# Designing a minibinder against a halobacterial ester cyclase

The target is an ester cyclase from Halobacteria.

Target sequence: MVTIGDENKELVRRVNDGLNEQSREVFAALHADDVVVHDGSEEIRGIDAALEHESELWTAFPDIHHTLETVLADGDEVAYRFTATGTHEGPFHGVPPTGRAFEITGHGSVRIEDGELAEVWLDYDALGMLRQLGVVDSPSE

Starting binder sequence: SFSREEYEKMSKEELMEAAEQVDDEEDYQRIAEVIAERGGLSSSDLRRILSRLAKIMAARAAQ

Predicted starting complex, target first:
Amino acid sequence: MVTIGDENKELVRRVNDGLNEQSREVFAALHADDVVVHDGSEEIRGIDAALEHESELWTAFPDIHHTLETVLADGDEVAYRFTATGTHEGPFHGVPPTGRAFEITGHGSVRIEDGELAEVWLDYDALGMLRQLGVVDSPSE
Amino acid sequence: SFSREEYEKMSKEELMEAAEQVDDEEDYQRIAEVIAERGGLSSSDLRRILSRLAKIMAARAAQ
Repeated sequence: MVTIGDENKELVRRVNDGLNEQSREVFAALHADDVVVHDGSEEIRGIDAALEHESELWTAFPDIHHTLETVLADGDEVAYRFTATGTHEGPFHGVPPTGRAFEITGHGSVRIEDGELAEVWLDYDALGMLRQLGVVDSPSE
Repeated sequence: SFSREEYEKMSKEELMEAAEQVDDEEDYQRIAEVIAERGGLSSSDLRRILSRLAKIMAARAAQ
């Protein structure tokens, strides 16, 4: 017996697979045209802006990979915990590639409407990432 | 430039403005660490911080 929650979790897994394939086509197919992404207090509105944001990450970290760890569904919402890894092999906001790798965790949730992601909330270990890339100093040991 | 304790008293926007004006890596590191420890960094925050670091790095390479 397949529940709405099971279908919604599968949609999030398909989105994650598309991100790991760096597929603009899959991303566009699974997000609403007017999707809203909450990145902290900042809003990224519309599919084109959301894709540009992802494209910047794909350029900076050609091997970026997201692993879904915990996925929970309740109605039209899905919450997840993830691990992200990547190697800084391209320019990132003007900083030349450092060649350093990162491994961080994060959380997100999505609201699903008509089989597409309509709204996304993301929070991740930005300090850990910046320290691992060497652009912010790590605390002394 | 200010001490870490002085930066810790600033608002987020004051810190971001300070980060955008800093000329040396030591002061950049102090400001960036305070900003990052407050959490809630957005992609825009990262762009502002990293863009300044890139300019400091470029200026050093030109010397």

All structures and effects here come from comparing computed models, not from measurement.

## Binder helices 3 and 4

Problem: The starting binder has no reliable placement on the target, so its contacts are unknown. What does E33Q+R47I+L50F+S51R, in helices 3 and 4, do?

Solution: The predicted effect is negative, and the starting design remains the running best. This candidate cannot be placed reliably either, so contacts offer no explanation.

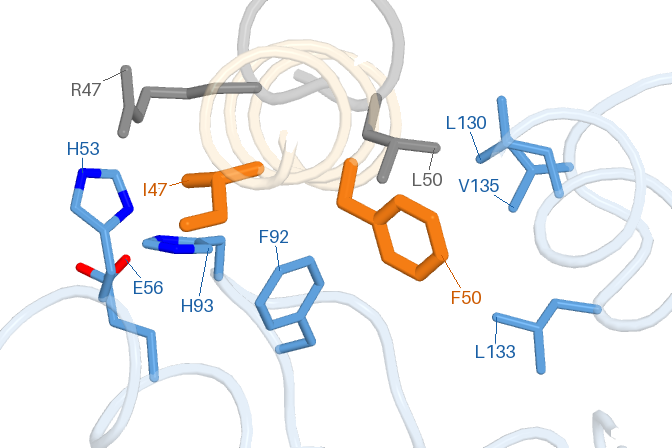
L50F and R47I near target Glu56, Phe92 and His93, with old side chains gray, new ones orange and target residues blue. Only one of the repeated predictions is pictured each time, with dashes for its possible hydrogen bonds; some don't hold up in repeat predictions, and the text doesn't count them.

Problem: Again with no known contacts to go on, how does E33T+S42G, in helix 3 and the following loop, fare?

Solution: The modelled interaction gets stronger, and this candidate becomes the running best. It has a defined pose, with Thr33 grazing target Arg131 and Val136, and Gly42 grazing target Asp39 and Glu42. Removing a charge or freeing the loop may help, but neither is tested alone.

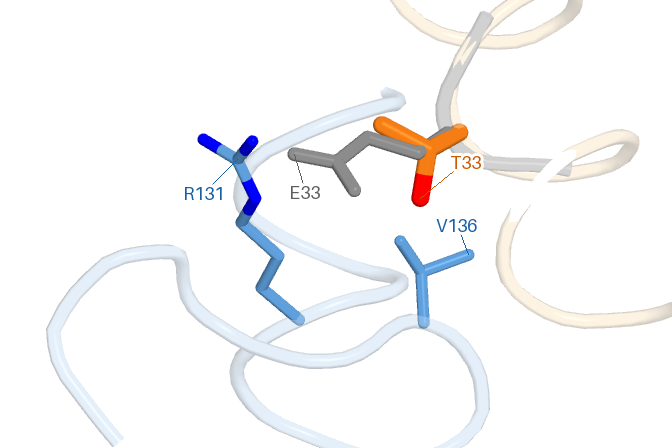
E33T beside target Arg131 and Val136.

## Helix 4 and the target surface around His93

Problem: Binder Leu50, in helix 4, nestles against target Phe92, His93, Val95 and Val135. What follows from L50E?

Solution: It is expected to hurt badly. The pose becomes uncertain, probably because burying a carboxylate in this largely hydrophobic patch is costly.

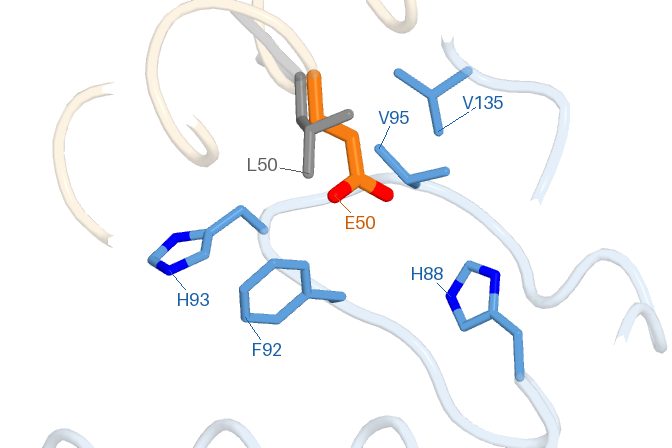
L50E among target Phe92, His93, Val95 and Val135.

Problem: Binder Arg47 forms a salt bridge with target Glu56 and rests on target His93. What does R47K change?

Solution: The predicted effect is about neutral, and Arg47 stays. Lysine keeps the His93 contact without the salt bridge, suggesting that a long, positive side chain matters more than that particular pairing.

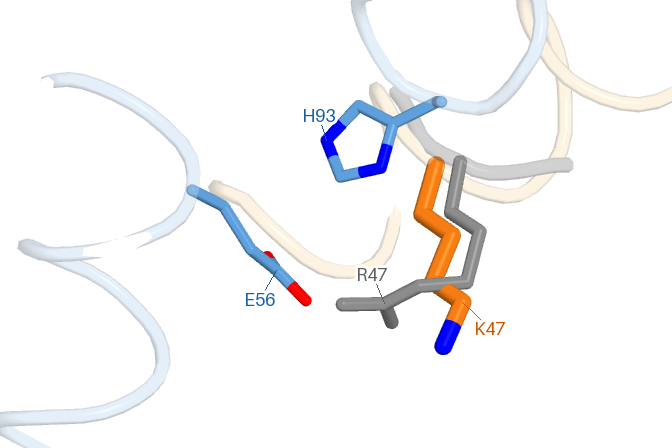
R47K with target Glu56 and His93.

Problem: Binder Ser44 has a backbone hydrogen bond to target Glu42, while Arg47 meets target Glu56 and His93. How does S44T+R47Y compare?

Solution: The modelled interaction gets weaker, with no dependable pose. Tyrosine lacks the positive charge and branched threonine may suit the helix less well; either could be responsible.

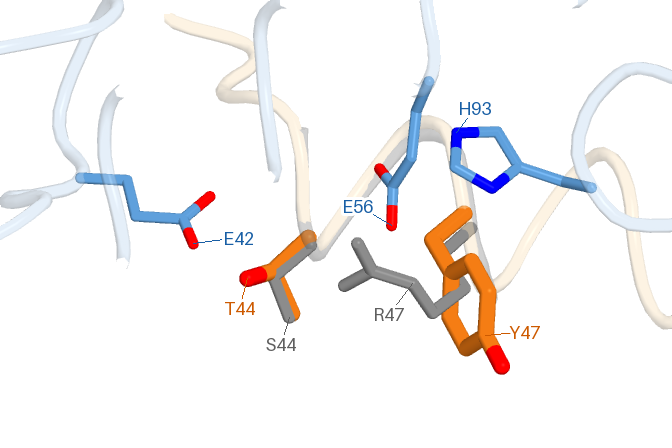
R47Y and S44T laid onto the earlier design's pose, near target Glu42, Glu56 and His93.

Problem: R47E reverses the charge of the binder residue facing target Glu56 and His93. What is the effect?

Solution: The prediction is negative, and the binder's placement is unresolved. Since lysine is tolerated here, repulsion between the new glutamate and target Glu56 is a likely cause.

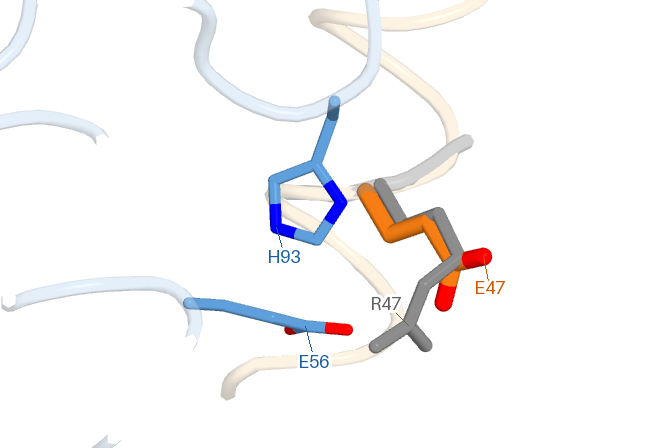
R47E with target Glu56 and His93.

Problem: Farther along helix 4, Ala54 lies against target Gly94 and Val95. What happens with A54F?

Solution: A much weaker modelled interaction results, without a trustworthy pose. Alanine probably lets the helix approach this target loop closely, leaving no room for a phenyl ring.

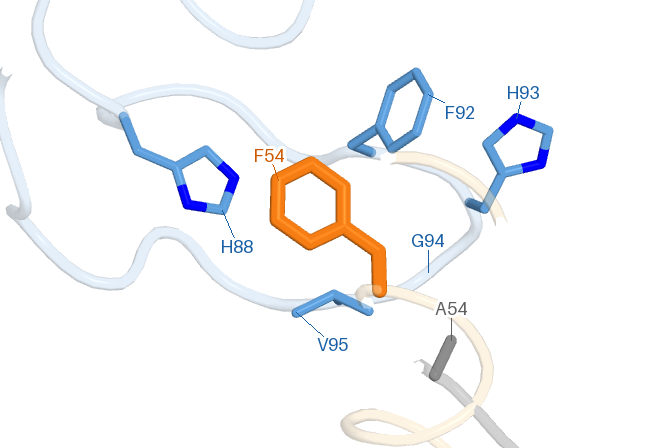
A54F beside target His93, Gly94 and Val95.

## Helix 3 and the surrounding contacts

Problem: Gln29, in binder helix 3, hydrogen-bonds to the backbone of target Val135 and Asp137 and leans on Val136 and Asp137. How does Q29H fare?

Solution: The modelled interaction is essentially unchanged, so Gln29 stays. Histidine retains the hydrogen bond to target Val135 and settles against that residue, which may offset the lost contacts.

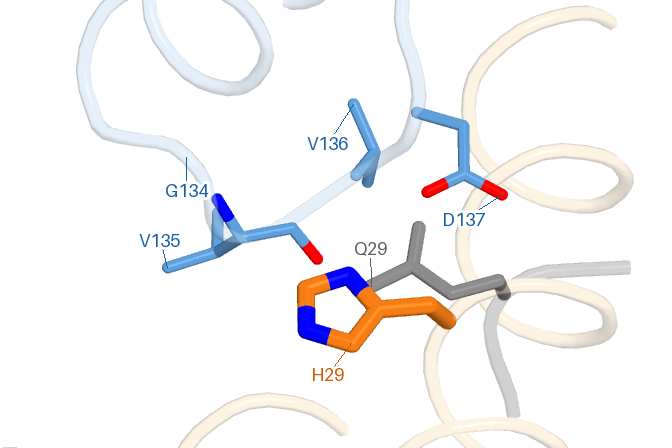
Q29H alongside target Val135, Val136 and Asp137.

Problem: Binder Gln29 holds the target's Val135 loop, Glu37 pairs with target Arg131, Leu50 sits in the hydrophobic patch, and Ser51 brushes target His93. What does Q29K+E37Y+L50N+S51H do?

Solution: The combination is expected to hurt, and its contacts cannot be assigned. Polar asparagine at position 50 is a plausible cause, given L50E, though the other substitutions may contribute.

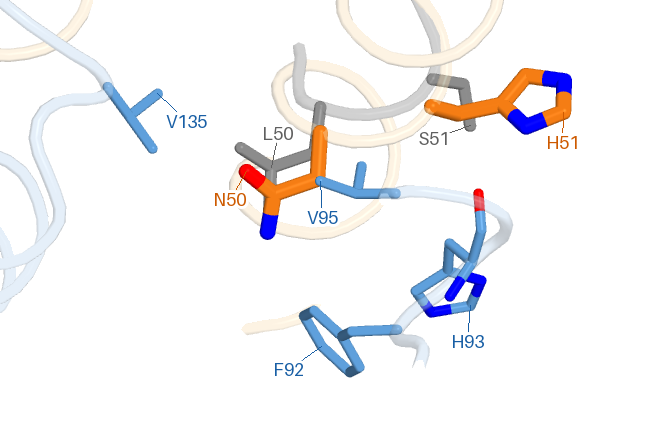
L50N and S51H near target Phe92, His93, Val95 and Val135.

Problem: Asp45, early in binder helix 4, sits near target Glu42, another negative charge. What is predicted for D45G?

Solution: The effect is negative, and the pose is no longer well defined. Relieving repulsion does not explain this. Aspartate may stabilize the beginning of the helix, whereas flexible glycine could loosen it.

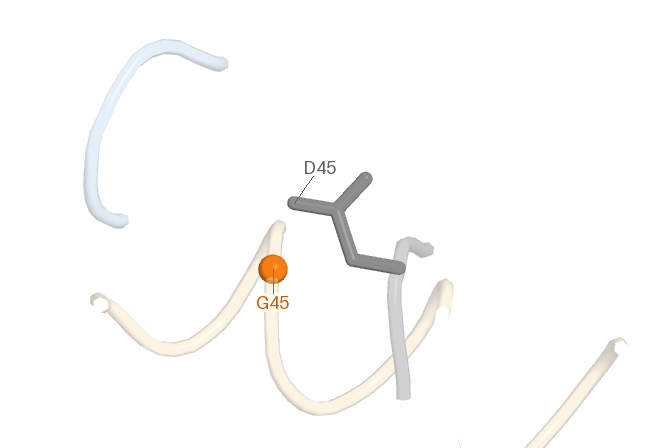
D45G, with no target residue close enough to be drawn.

Problem: Lys12, in binder helix 2, makes only glancing contact with target Ser41. Does K12R make a difference?

Solution: Yes, the modelled interaction weakens and the placement becomes doubtful. The charge is conserved, and so slight a contact gives no clear reason.

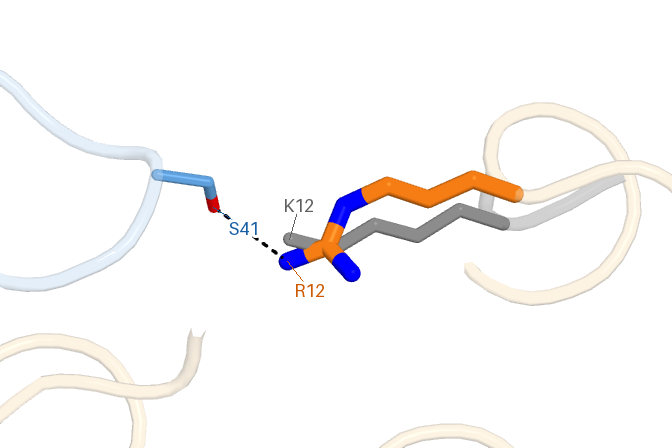
K12R near target Ser41.

Problem: Binder Gln29 bonds to the backbone of target Val135 and Asp137, and Gly42 skims target Asp39 and Glu42. What comes of Q29N+G42S?

Solution: Little change is predicted, and the running best stands. The shorter Asn29 loses the hydrogen bonds but still meets target Asp137. Ser42 lies against target Glu42 and hydrogen-bonds to it, binder Leu53 gains target Val95, and binder Asp45 is no longer near Glu42. Gains and losses may cancel.

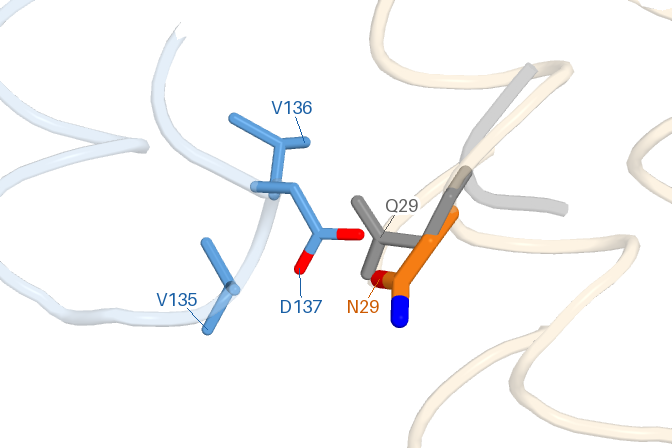
Q29N alongside target Val135, Val136 and Asp137.

Problem: In helix 4, Arg47 engages target Glu56 and His93, and Leu53 rests on target Val135. How does R47K+L53A compare?

Solution: Its predicted effect is negative, and no reliable pose emerges. Because R47K alone is neutral, the likelier cause is L53A, whose short side chain may not reach target Val135.

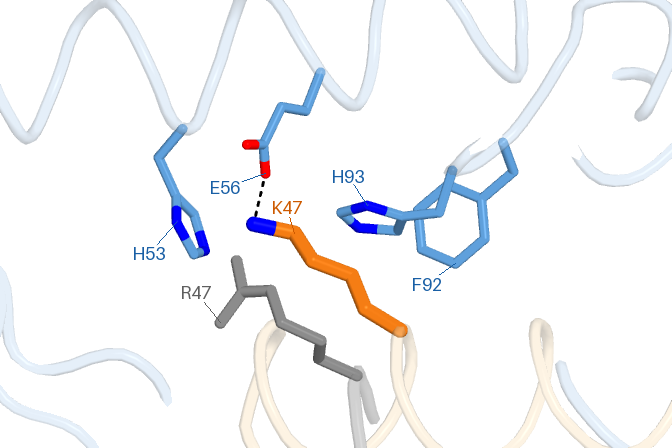
R47K near target His53, Glu56, Phe92 and His93.

Problem: Binder Gln29 bonds to the target's Val135 loop, and Leu41, in the loop before helix 4, contacts target Ala126. What does Q29Y+L41K do?

Solution: The pair is expected to hurt and leaves the pose uncertain. Tyrosine may be too bulky, or lysine may suit the nonpolar contact poorly; the two cannot be separated.

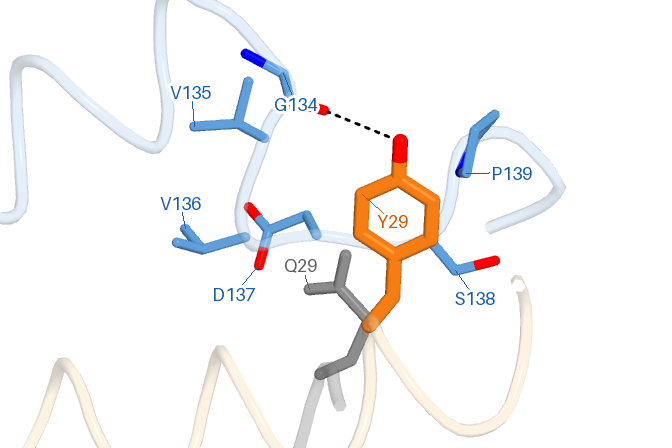
Q29Y alongside target Val135, Val136 and Asp137.

## The turn between helices 3 and 4

Problem: Ser43 begins binder helix 4 and lightly contacts target Asp39, Glu42, Ile44, His53 and His93. What is the effect of S43P?

Solution: The modelled interaction gets much stronger, making this the running best. Pro43 fits against target Asp39, Glu42, Ile44 and His53, although binder Ala36 and Leu41 ease away from target Leu127 and Ala126, respectively. Proline suits a helix's first turn, and its ring probably adds both rigidity and contact surface.

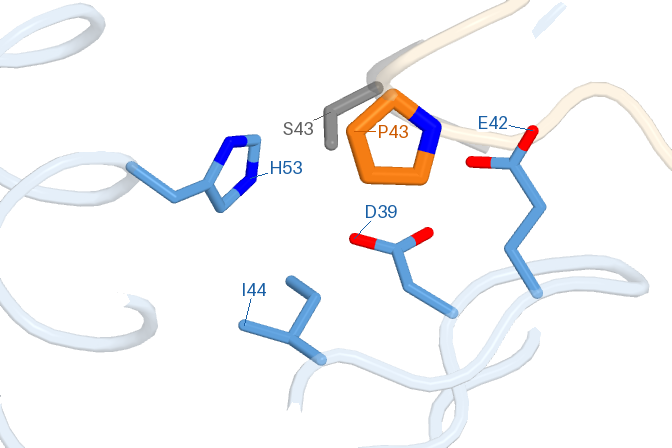
S43P among target Asp39, Glu42, Ile44 and His53.

Problem: Binder Asp45 still lies close to the like-charged target Glu42. How does D45N, similar in shape but uncharged, fare?

Solution: The predicted effect is strongly negative. Asn45 only grazes target Glu42. Binder Thr33 gains a hydrogen bond to the target Asp137 backbone and Leu41 gains packing with target Ala126 and Leu127, but Gln29 loses its hydrogen bonds and its contact with target Val136. The aspartate may help set the binder's orientation.

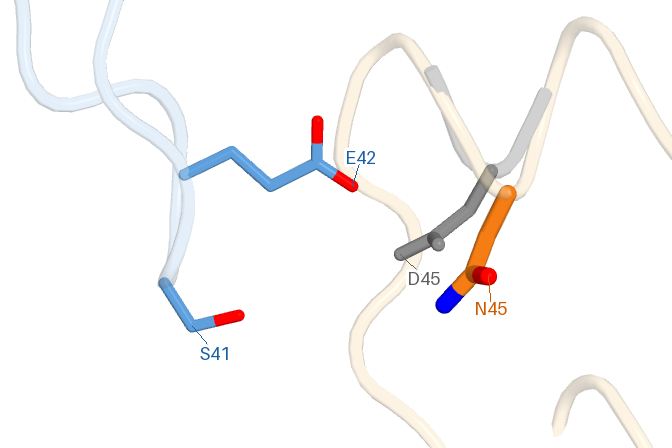
D45N near target Ser41 and Glu42.

Problem: Binder Ala36 brushes target Leu127, Leu130 and Val136, and Leu41 brushes target Asp39, Gly40 and Leu130. Glu37 pairs with target Arg131, and Ala54 meets target Gly94 and Val95. What follows from A36S+E37V+L41T+A54N?

Solution: This candidate is expected to hurt greatly and has no dependable placement. It removes a salt bridge and makes nonpolar positions polar, and Asn54 may crowd the target loop. No single cause is isolated.

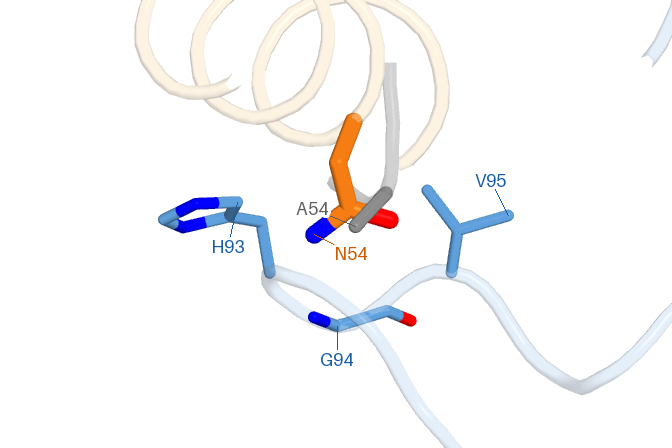
A54N beside target His93, Gly94 and Val95.

Problem: Binder Lys12, Tyr28 and Ala36 just reach target Ser41, Val135 and the Leu127 region, respectively, while Asp45 neighbors target Glu42. What does K12I+Y28R+A36G+D45S do?

Solution: The modelled interaction becomes far weaker, with the pose unresolved. Losing Asp45 may contribute, as the earlier substitutions there suggest, and glycine may destabilize helix 3.

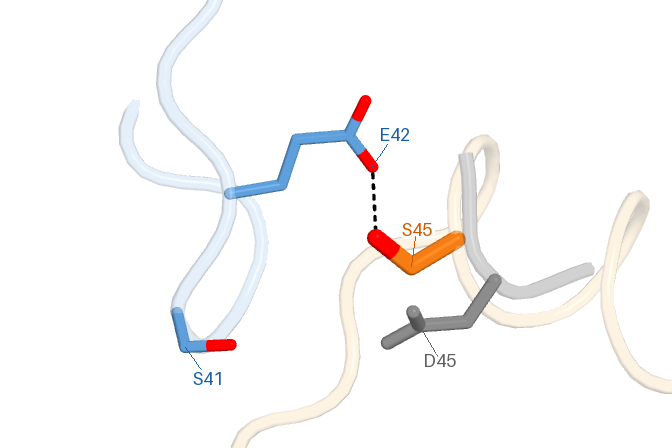
D45S near target Ser41 and Glu42.

Problem: Binder Ala36 and Leu41 sit loosely around target Leu130, Ser44 hydrogen-bonds to target Glu42, and Leu53 rests on target Val95 and Val135. How does A36L+L41V+S44R+L53K compare?

Solution: The predicted effect is positive, and this candidate becomes the running best. Leu36 presses against target Leu127 and Leu130, while Val41 skims target Asp39, Gly40 and Tyr124. Arg44 keeps the backbone hydrogen bond and lies along target Glu42, and Lys53 retains both valine contacts.

Elsewhere, binder Asp45 gains a backbone hydrogen bond to target Glu42, binder Leu50 replaces Leu46 against target Leu130, and binder Glu25 approaches the like-charged target Asp137. Fuller hydrophobic packing and a positive charge near Glu42 are plausible reasons, but the credit belongs to the set.

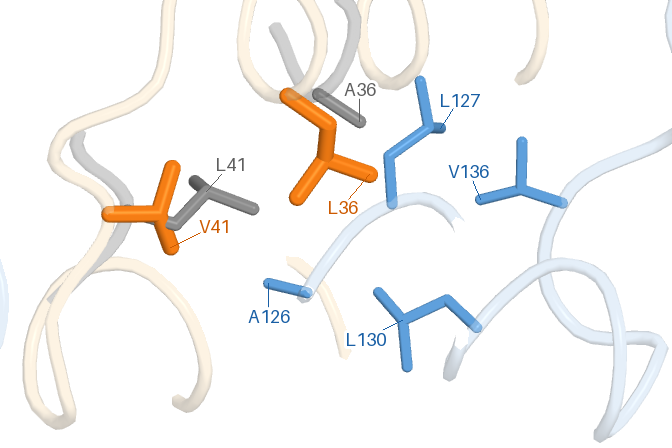
A36L and L41V near target Ala126, Leu127, Leu130 and Val136.

## The whole interface

The best design overall carries E33T+A36L+L41V+S42G+S43P+S44R+L53K, and its modelled interaction is far stronger than that of the starting binder.

Final sequence: SFSREEYEKMSKEELMEAAEQVDDEEDYQRIATVILERGGVGPRDLRRILSRKAKIMAARAAQ

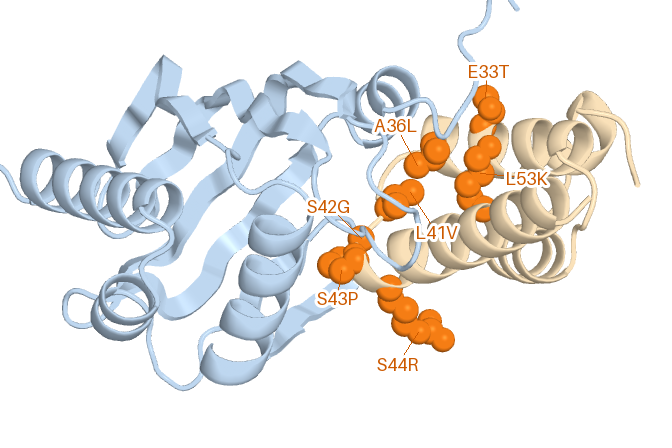
The final complex, with the target pale blue, the binder pale orange and side chains that differ from the start as orange spheres.

The predictions favor a binder whose helix 4 carries much of the interface. That means proline at 43 against target Ile44 and His53, a long positive side chain at 47 near target Glu56 and His93, leucine at 50 in the patch around target Phe92, and small alanine at 54 against target Gly94 and Val95. Position 53 appears to need length, whether from leucine or lysine.

On helix 3, they favor glutamine or histidine at 29 to hydrogen-bond with the target backbone at Val135. Leucine at 36 suits target Leu127 and Leu130, though it is tested only in combination.

The predictions argue against a negative charge at binder position 47 or 50, a bulky ring at 54, and replacing Lys12 or Asp45, even though their contacts alone make those two look dispensable.